Minibinder substitutions against a virion structural protein

Target, a virion structural protein: MAVTIKRLAQAALSASVTTRYTAPAGATAQVTEIYLVNTGTTERKVSIYQGGAANGNMIINGLAIEPGGSVIIQDTKIVIAASQVLAAKQDVGTDITMTVYGVEEV

Starting binder: MKPLTVREMMKQIIRSMIEFIENNPDRASHAVSFRLRVIRGDGRVEEGEISASFDNSVEDLRRELAALDS

This is the structural model for those sequences.
């Protein structure tokens, strides 16, 4: 059994729901921290999905991030089972950077 | 338009997580705890925290949601 602490994903979001992290086959991941940084000049809303990219997987719905501001969600215990995904979108544009930290257990 | 308070943002997140748990009842456990740190556009930092039981997350989340409404 191995536990690895790592940055699971880092990407600019888009207006379409897109997979940002896939847990490897045979592994379970726990997301422990999510950074959402608005590098633009307009308020953006972020949605985050766990275990799939359908509306029933949405764990964050339209969280507002001020222009030039950030939201950090810390000390989470969001589990991503083997081969399942963490997905996300922003309402408009591509100016939210999402960074995801957590652990993978094989 | 006025920005959401940390309390309002936490309530929004909790409601979304309740819906997620209810849509995924086959999960063996759902643990919902988090700390929210908001860095405003002017650099001010605001924080909030919520903690819920690992075994009965929906009931705990509903209690936390009700507590935030008071």
């Amino acid at each position: 059994m191995a536990v690895t602490i790592k940055r699971l994903a880092q990407a600019a979001l888009s207006a379409s729901v897109t997979t940002r992290y896939t847990a490897p086959a045979g592994a379970t991941a726990q997301v422990t921290e999510i950074y959402l940084v608005n590098t633009g000049t307009t308020e953006r809303k972020v949605s985050i999905y766990q275990g799939g990219a359908a509306n029933g997987n949405m764990i964050i719905n339209g969280l507002a991030i001020e222009p030039g501001g950030s939201v950090i969600i810390q000390d989470t215990k969001i589990v991503i089972a083997a081969s399942q995904v963490l997905a996300a979108k922003q309402d408009v544009g591509t100016d939210i950077t999402m960074t995801v930290y957590g652990v993978e257990e094989v | 338009m006025k920005p959401l308070t940390v309390r309002e943002m936490m309530k929004q997140i909790i409601r979304s997580m309740i819906e997620f748990i209810e849509n995924n009842p086959d999960r063996a456990s759902h643990a919902v705890s988090f700390r929210l740190r908001v860095i405003r556009g002017d650099g001010r930092v605001e924080e909030g925290e919520i903690s819920a039981s690992f075994d009965n997350s929906v009931e705990d989340l509903r209690r936390e949601l009700a507590a935030l409404d008071s």

Nothing was tested at the bench, so all structures and effects on binding are model predictions.

N23R/A31P/G41A scored above the starting binder and became the template. On the binder's first helix, R23 reached the backbone of target N55, making a hydrogen bond the shorter asparagine had not. Loop residue A41 kept glycine's backbone bond to target E66 and added packing on G68, while P31 gave up alanine's contact with target K77. The added contacts may have outweighed the losses, though no substitution was isolated.

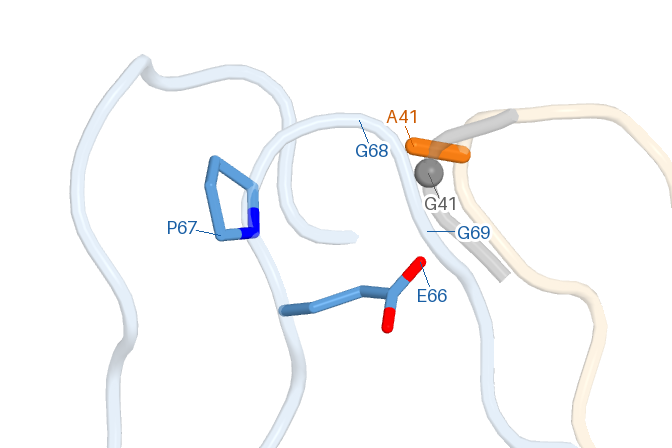
G41A beside target E66, P67, G68 and G69, with the old side chain gray, the new one orange and target residues blue. These views use one predicted model apiece and draw its polar contacts as dashes; only those that persist from model to model count as bonds in the text.

S16D/F20T/V32D/I39Q ranked lower than the template. Helix residue F20 had covered target Q50, N57 and I59, whereas the small threonine only hydrogen-bonded to the M58 backbone. D16 lost serine's packing on target I60, and D32 and Q39 lost packing on target K77 and S70. Reduced nonpolar contact was a plausible cause.

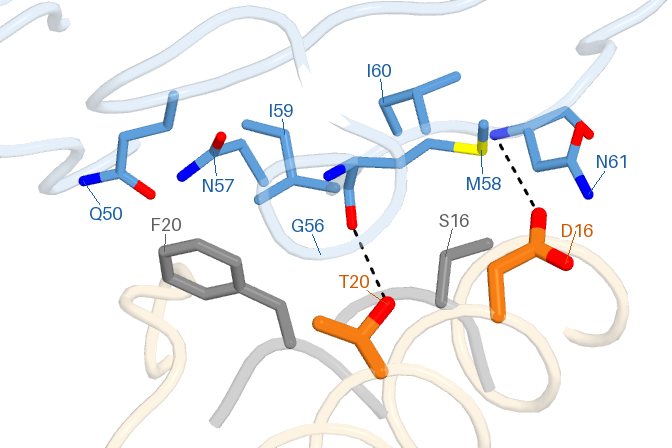
F20T and S16D near target Q50, N57, M58, I59, I60 and N61.

With S29N/V38T/R40L, predicted affinity fell sharply, and no reliable complex was modelled. In the binder's first strand, V38 had rested on target V71 and R40 had formed a salt bridge with target E66. Threonine made the former site more polar and leucine removed the charge, either of which could have hurt. Loop residue S29 had bonded to target Q50 through its backbone.

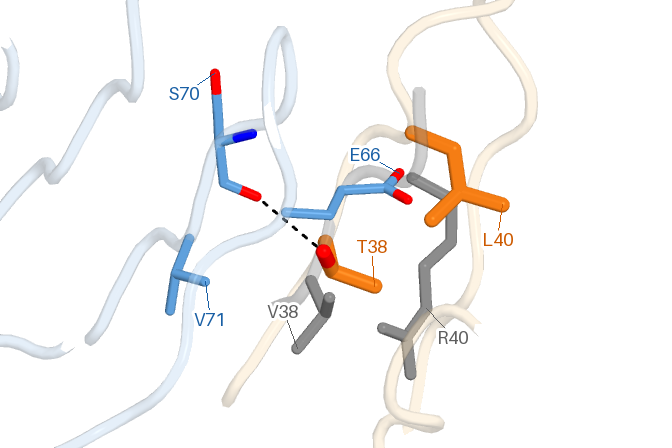
R40L and V38T with target E66, S70 and V71.

L4A/M9L/R27L/I50F was predicted to strengthen binding and was carried forward. Helix residue L9 packed on target L63 and A64, where methionine had touched L63 and V71, and A4 relinquished leucine's contact with A64. Binder I13 and L36 gained packing on target I73, suggesting a closer hydrophobic fit. Binder positions 27 and 50 had no stable target contact before or after.

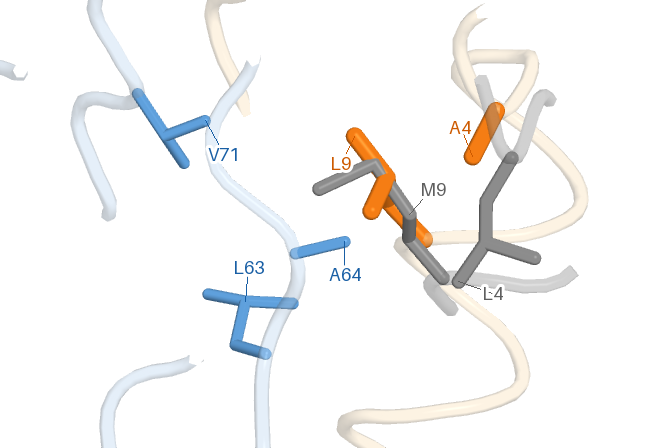
M9L and L4A near target L63, A64 and V71.

P3K/I13L/R35A scored below the new template. Strand residue A35 retained the backbone pairing with target Q74 but lost arginine's salt bridge to D75. In the helix, L13 still touched target I60 and L63 but not I73, which binder L36 also released. K3 packed on target E66 as proline had, so the losses at 13 and 35 were likelier explanations.

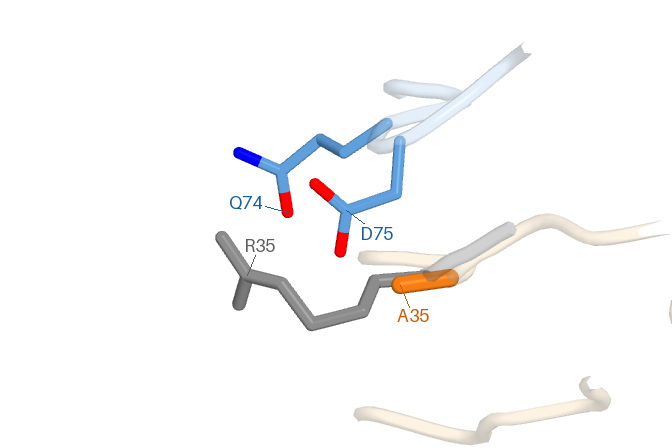
R35A beside target Q74 and D75.

L9D/L36I/I39T was expected to reduce affinity greatly. D9 placed a carboxylate against target L63, probably a poor match, and lost A64. In the binder strand, I36 kept target I73 but not V71, and T39 traded packing on target S70 for a hydrogen bond. That bond evidently did not compensate, and binder I13 and F34 also came away from I73.

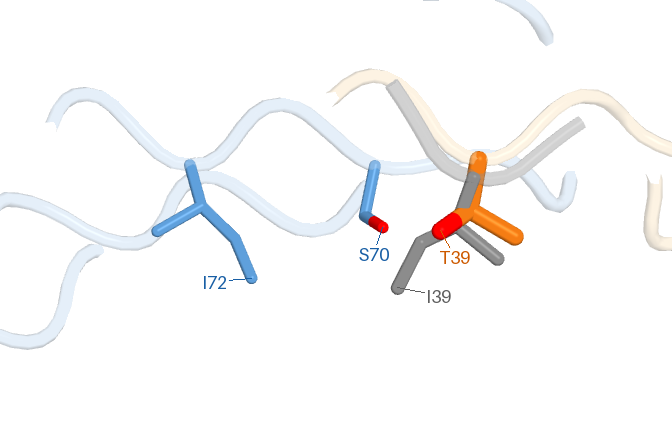
I39T with target S70 and I72.

Predicted affinity also fell for F20M/R35K/R37Q. M20 touched only target I59, where phenylalanine had also covered N57 and M58. K35 was still positive but made no salt bridge to target D75, perhaps because it lacked arginine's reach and broad charged tip. Q37 preserved both packing and backbone pairing with target I72.

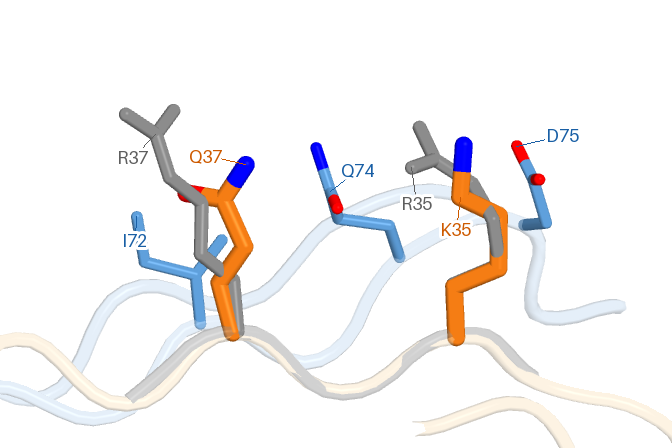
R35K and R37Q alongside target I72, Q74 and D75.

L9F/R23Q/F34L/V38I ranked far lower, and its placement on the target was uncertain. In the template, binder L9 had sat on target L63 and A64, R23 had bonded to target N55, F34 had packed on target I73, and V38 had only grazed target S70 and V71. Larger side chains at 9 and 38 might have crowded the interface, but no dependable structure showed this.

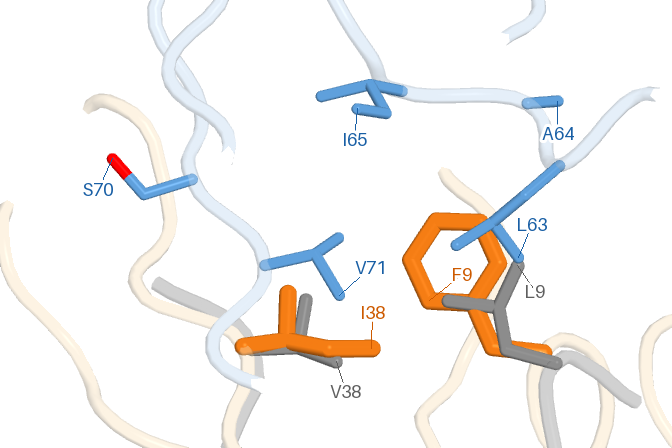
L9F and V38I near target L63, A64, S70 and V71.

P3R/F20W/L36R was predicted to weaken binding severely and likewise gave no trustworthy complex. Binder L36 had lain against target V71 and I73, a nonpolar surface unlikely to welcome arginine. Tryptophan also added bulk where F20 had met target N57 through I59, and R3 replaced a proline that had touched target E66.

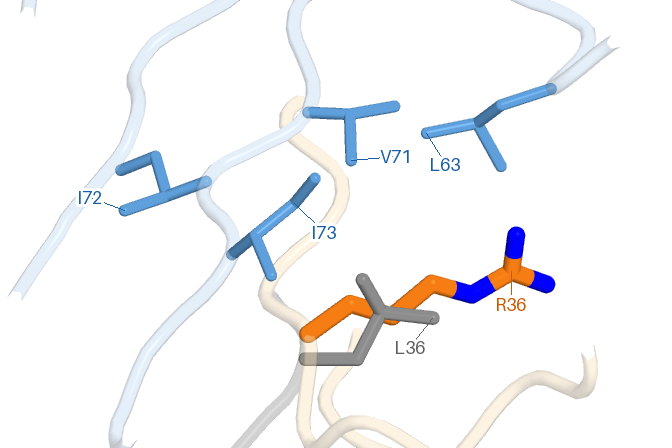
L36R with target L63, V71, I72 and I73.

M1Q/F54S/E64K scored above the template and replaced it. These binder positions lay at the N terminus, in a loop and in the second helix, and none held a steady target contact before or after. The contacts therefore did not explain the gain, which might have involved the binder's own fold or charge.

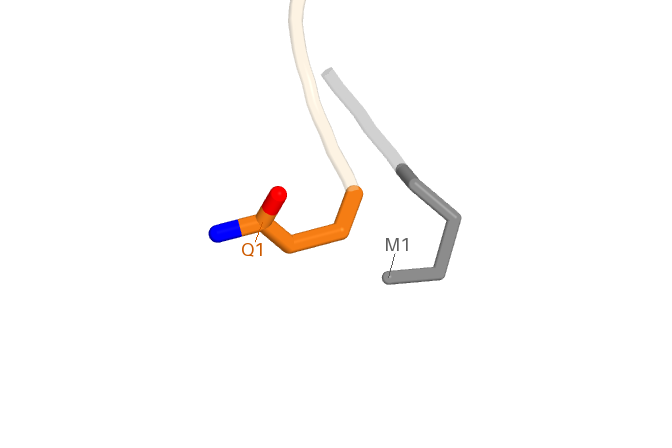
M1Q, with no target residue close enough to be drawn.

For I13Y/E19D/R35Q/L36R, predicted affinity dropped steeply and the binding mode was unresolved. Binder I13 and L36 had packed on the hydrophobic patch of target L63, V71 and I73, which probably suited neither a bulky tyrosine nor a charge. Q35 also removed the positive partner of target D75. Binder E19 had only brushed target N61.

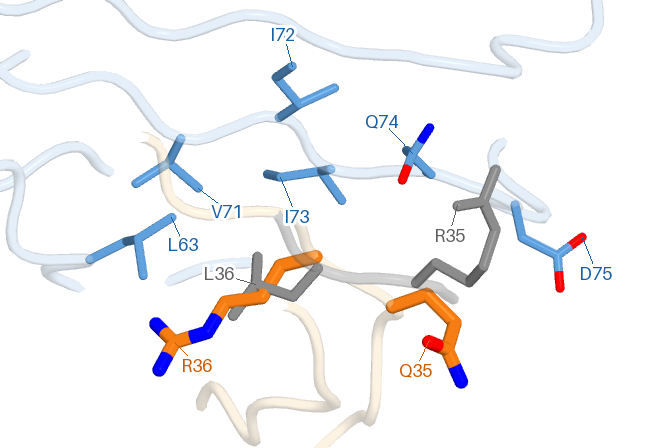
R35Q and L36R near target V71, I73, Q74 and D75.

Q12H/L36P/R37N scored far below the template, again without a credible complex. Helix residue Q12 had bonded to the target G62 backbone and packed on L63, and binder R37 had paired with target I72. Proline at 36 lacked a backbone NH and could have distorted the pairing strand, besides replacing leucine against target V71 and I73.

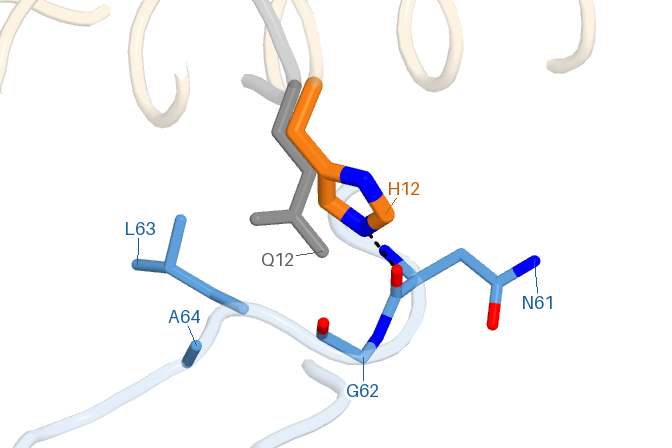
Q12H beside target N61, G62, L63 and A64.

F20Y/A28R/S54G/R63A ranked about level with the template, which was retained. Y20 covered target Q50, N57, M58 and I59 just as phenylalanine had, suggesting room for a hydroxyl on the ring. The other substituted positions made no lasting target contact. Binder Q12 lost its bond to target G62 and binder L36 its packing on I73, with no evident net cost.

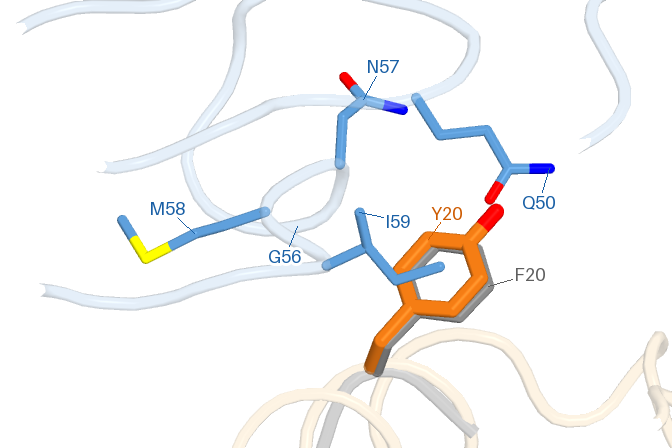
F20Y with target Q50, N57, M58 and I59.

P3R/F20L/R40L/A41M was expected to reduce affinity substantially. Binder R3 lost proline's contact with target E66, L40 lost the salt bridge to it, and M41 lost the backbone bond to it along with close packing on G68. L20 kept target M58 and I59 and gained G56, but left Q50 and N57. Loosening around E66 probably contributed, although binder Q12 and I13 shed contacts too.

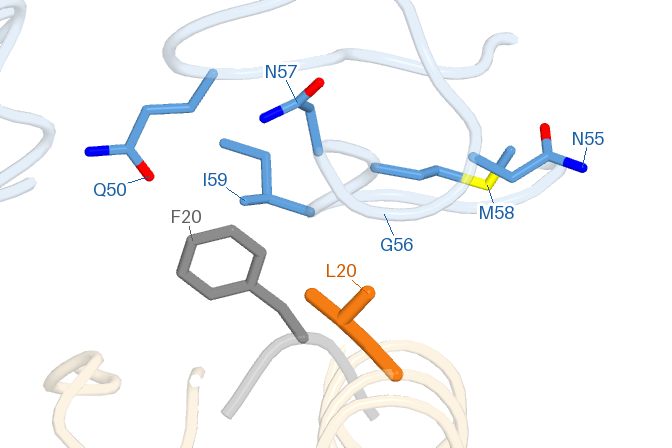
F20L near target Q50, G56, N57, M58 and I59.

R23M/F34S/R40Y ranked lower. Y40 still packed on target E66 but could not form the salt bridge, strand residue S34 lost the ring's contact with target I73, and M23 exchanged the hydrogen bond to target N55 for packing on G56. New contacts, including backbone pairing between binder V32 and target K77, apparently fell short of offsetting these losses.

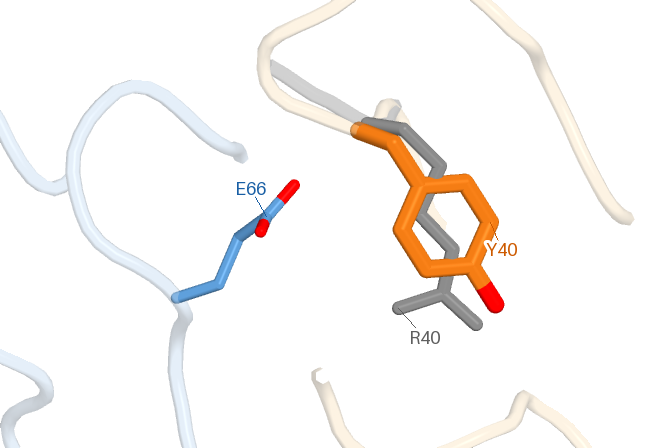
R40Y beside target E66.

Predicted affinity was much lower for L9H/N24D/R35A/R37M. A35 kept only its backbone pairing with target Q74, losing the side-chain contacts with Q74 and D75, and loop residue D24 lost asparagine's bond to the target G56 backbone. M37 preserved the contacts with target I72. H9 added packing on target V71 and a bond to the A64 backbone, showing that local gains need not lift a whole design.

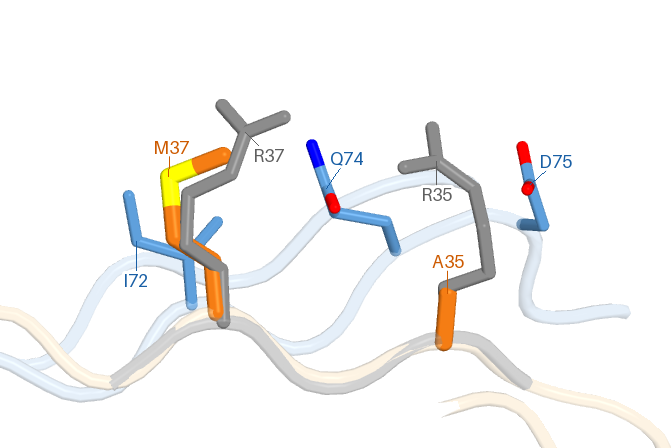
R35A and R37M with target I72, Q74 and D75.

E19V/R35M/L36F was predicted to weaken binding markedly. M35 stayed paired with the target Q74 backbone but lost its side-chain contacts and the D75 salt bridge. F36 did not reproduce leucine's packing on target V71 and I73, and binder I13 also left I73, suggesting that shape mattered here as well as hydrophobicity. V19 lost only a marginal contact with target N61.

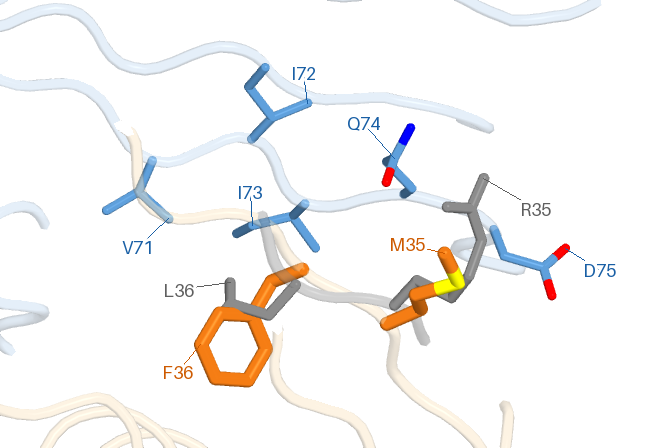
R35M and L36F near target V71, I72, I73, Q74 and D75.

The best design combined N23R/A31P/G41A, L4A/M9L/R27L/I50F and M1Q/F54S/E64K. It scored far above the starting binder, with a confidently modelled interface.

Final binder: QKPATVRELMKQIIRSMIEFIERNPDLASHPVSFRLRVIRADGRVEEGEFSASSDNSVEDLRRKLAALDS

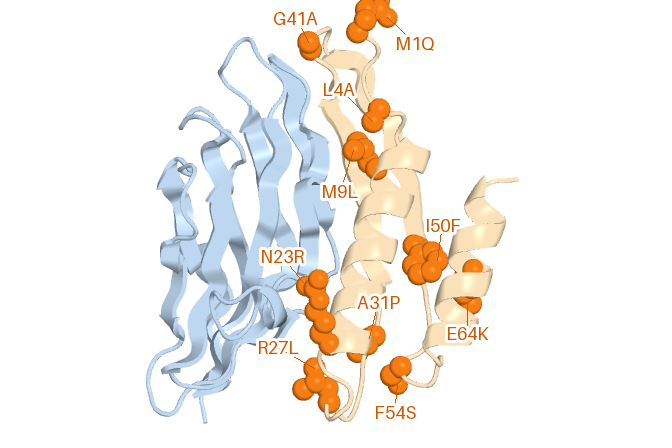
The final complex, with the target pale blue, the binder pale orange and side chains that differ from the start as orange spheres.

Because substitutions came in groups, preferences at single positions remained inferences. The predictions favored a binder strand pairing through positions 35, 37 and 39 with target Q74, I72 and S70, flanked by R35 and R40 bridging to target D75 and E66. Every design that replaced either arginine ranked lower, even with lysine at 35. The target's hydrophobic patch at L63, V71 and I73 was best served by binder L9, I13, F34 and L36.

The predictions also favored phenylalanine or tyrosine at binder position 20, over target Q50 and N57 through I59, and a small residue at 41, beside target G68. Polar binder side chains at Q12, S16, R23 and N24 supplied hydrogen bonds to the target backbone. The changes to avoid, on this computed evidence, were charge or extra bulk against the hydrophobic patch, proline in the pairing strand, a nonaromatic residue at 20 and loss of either salt bridge.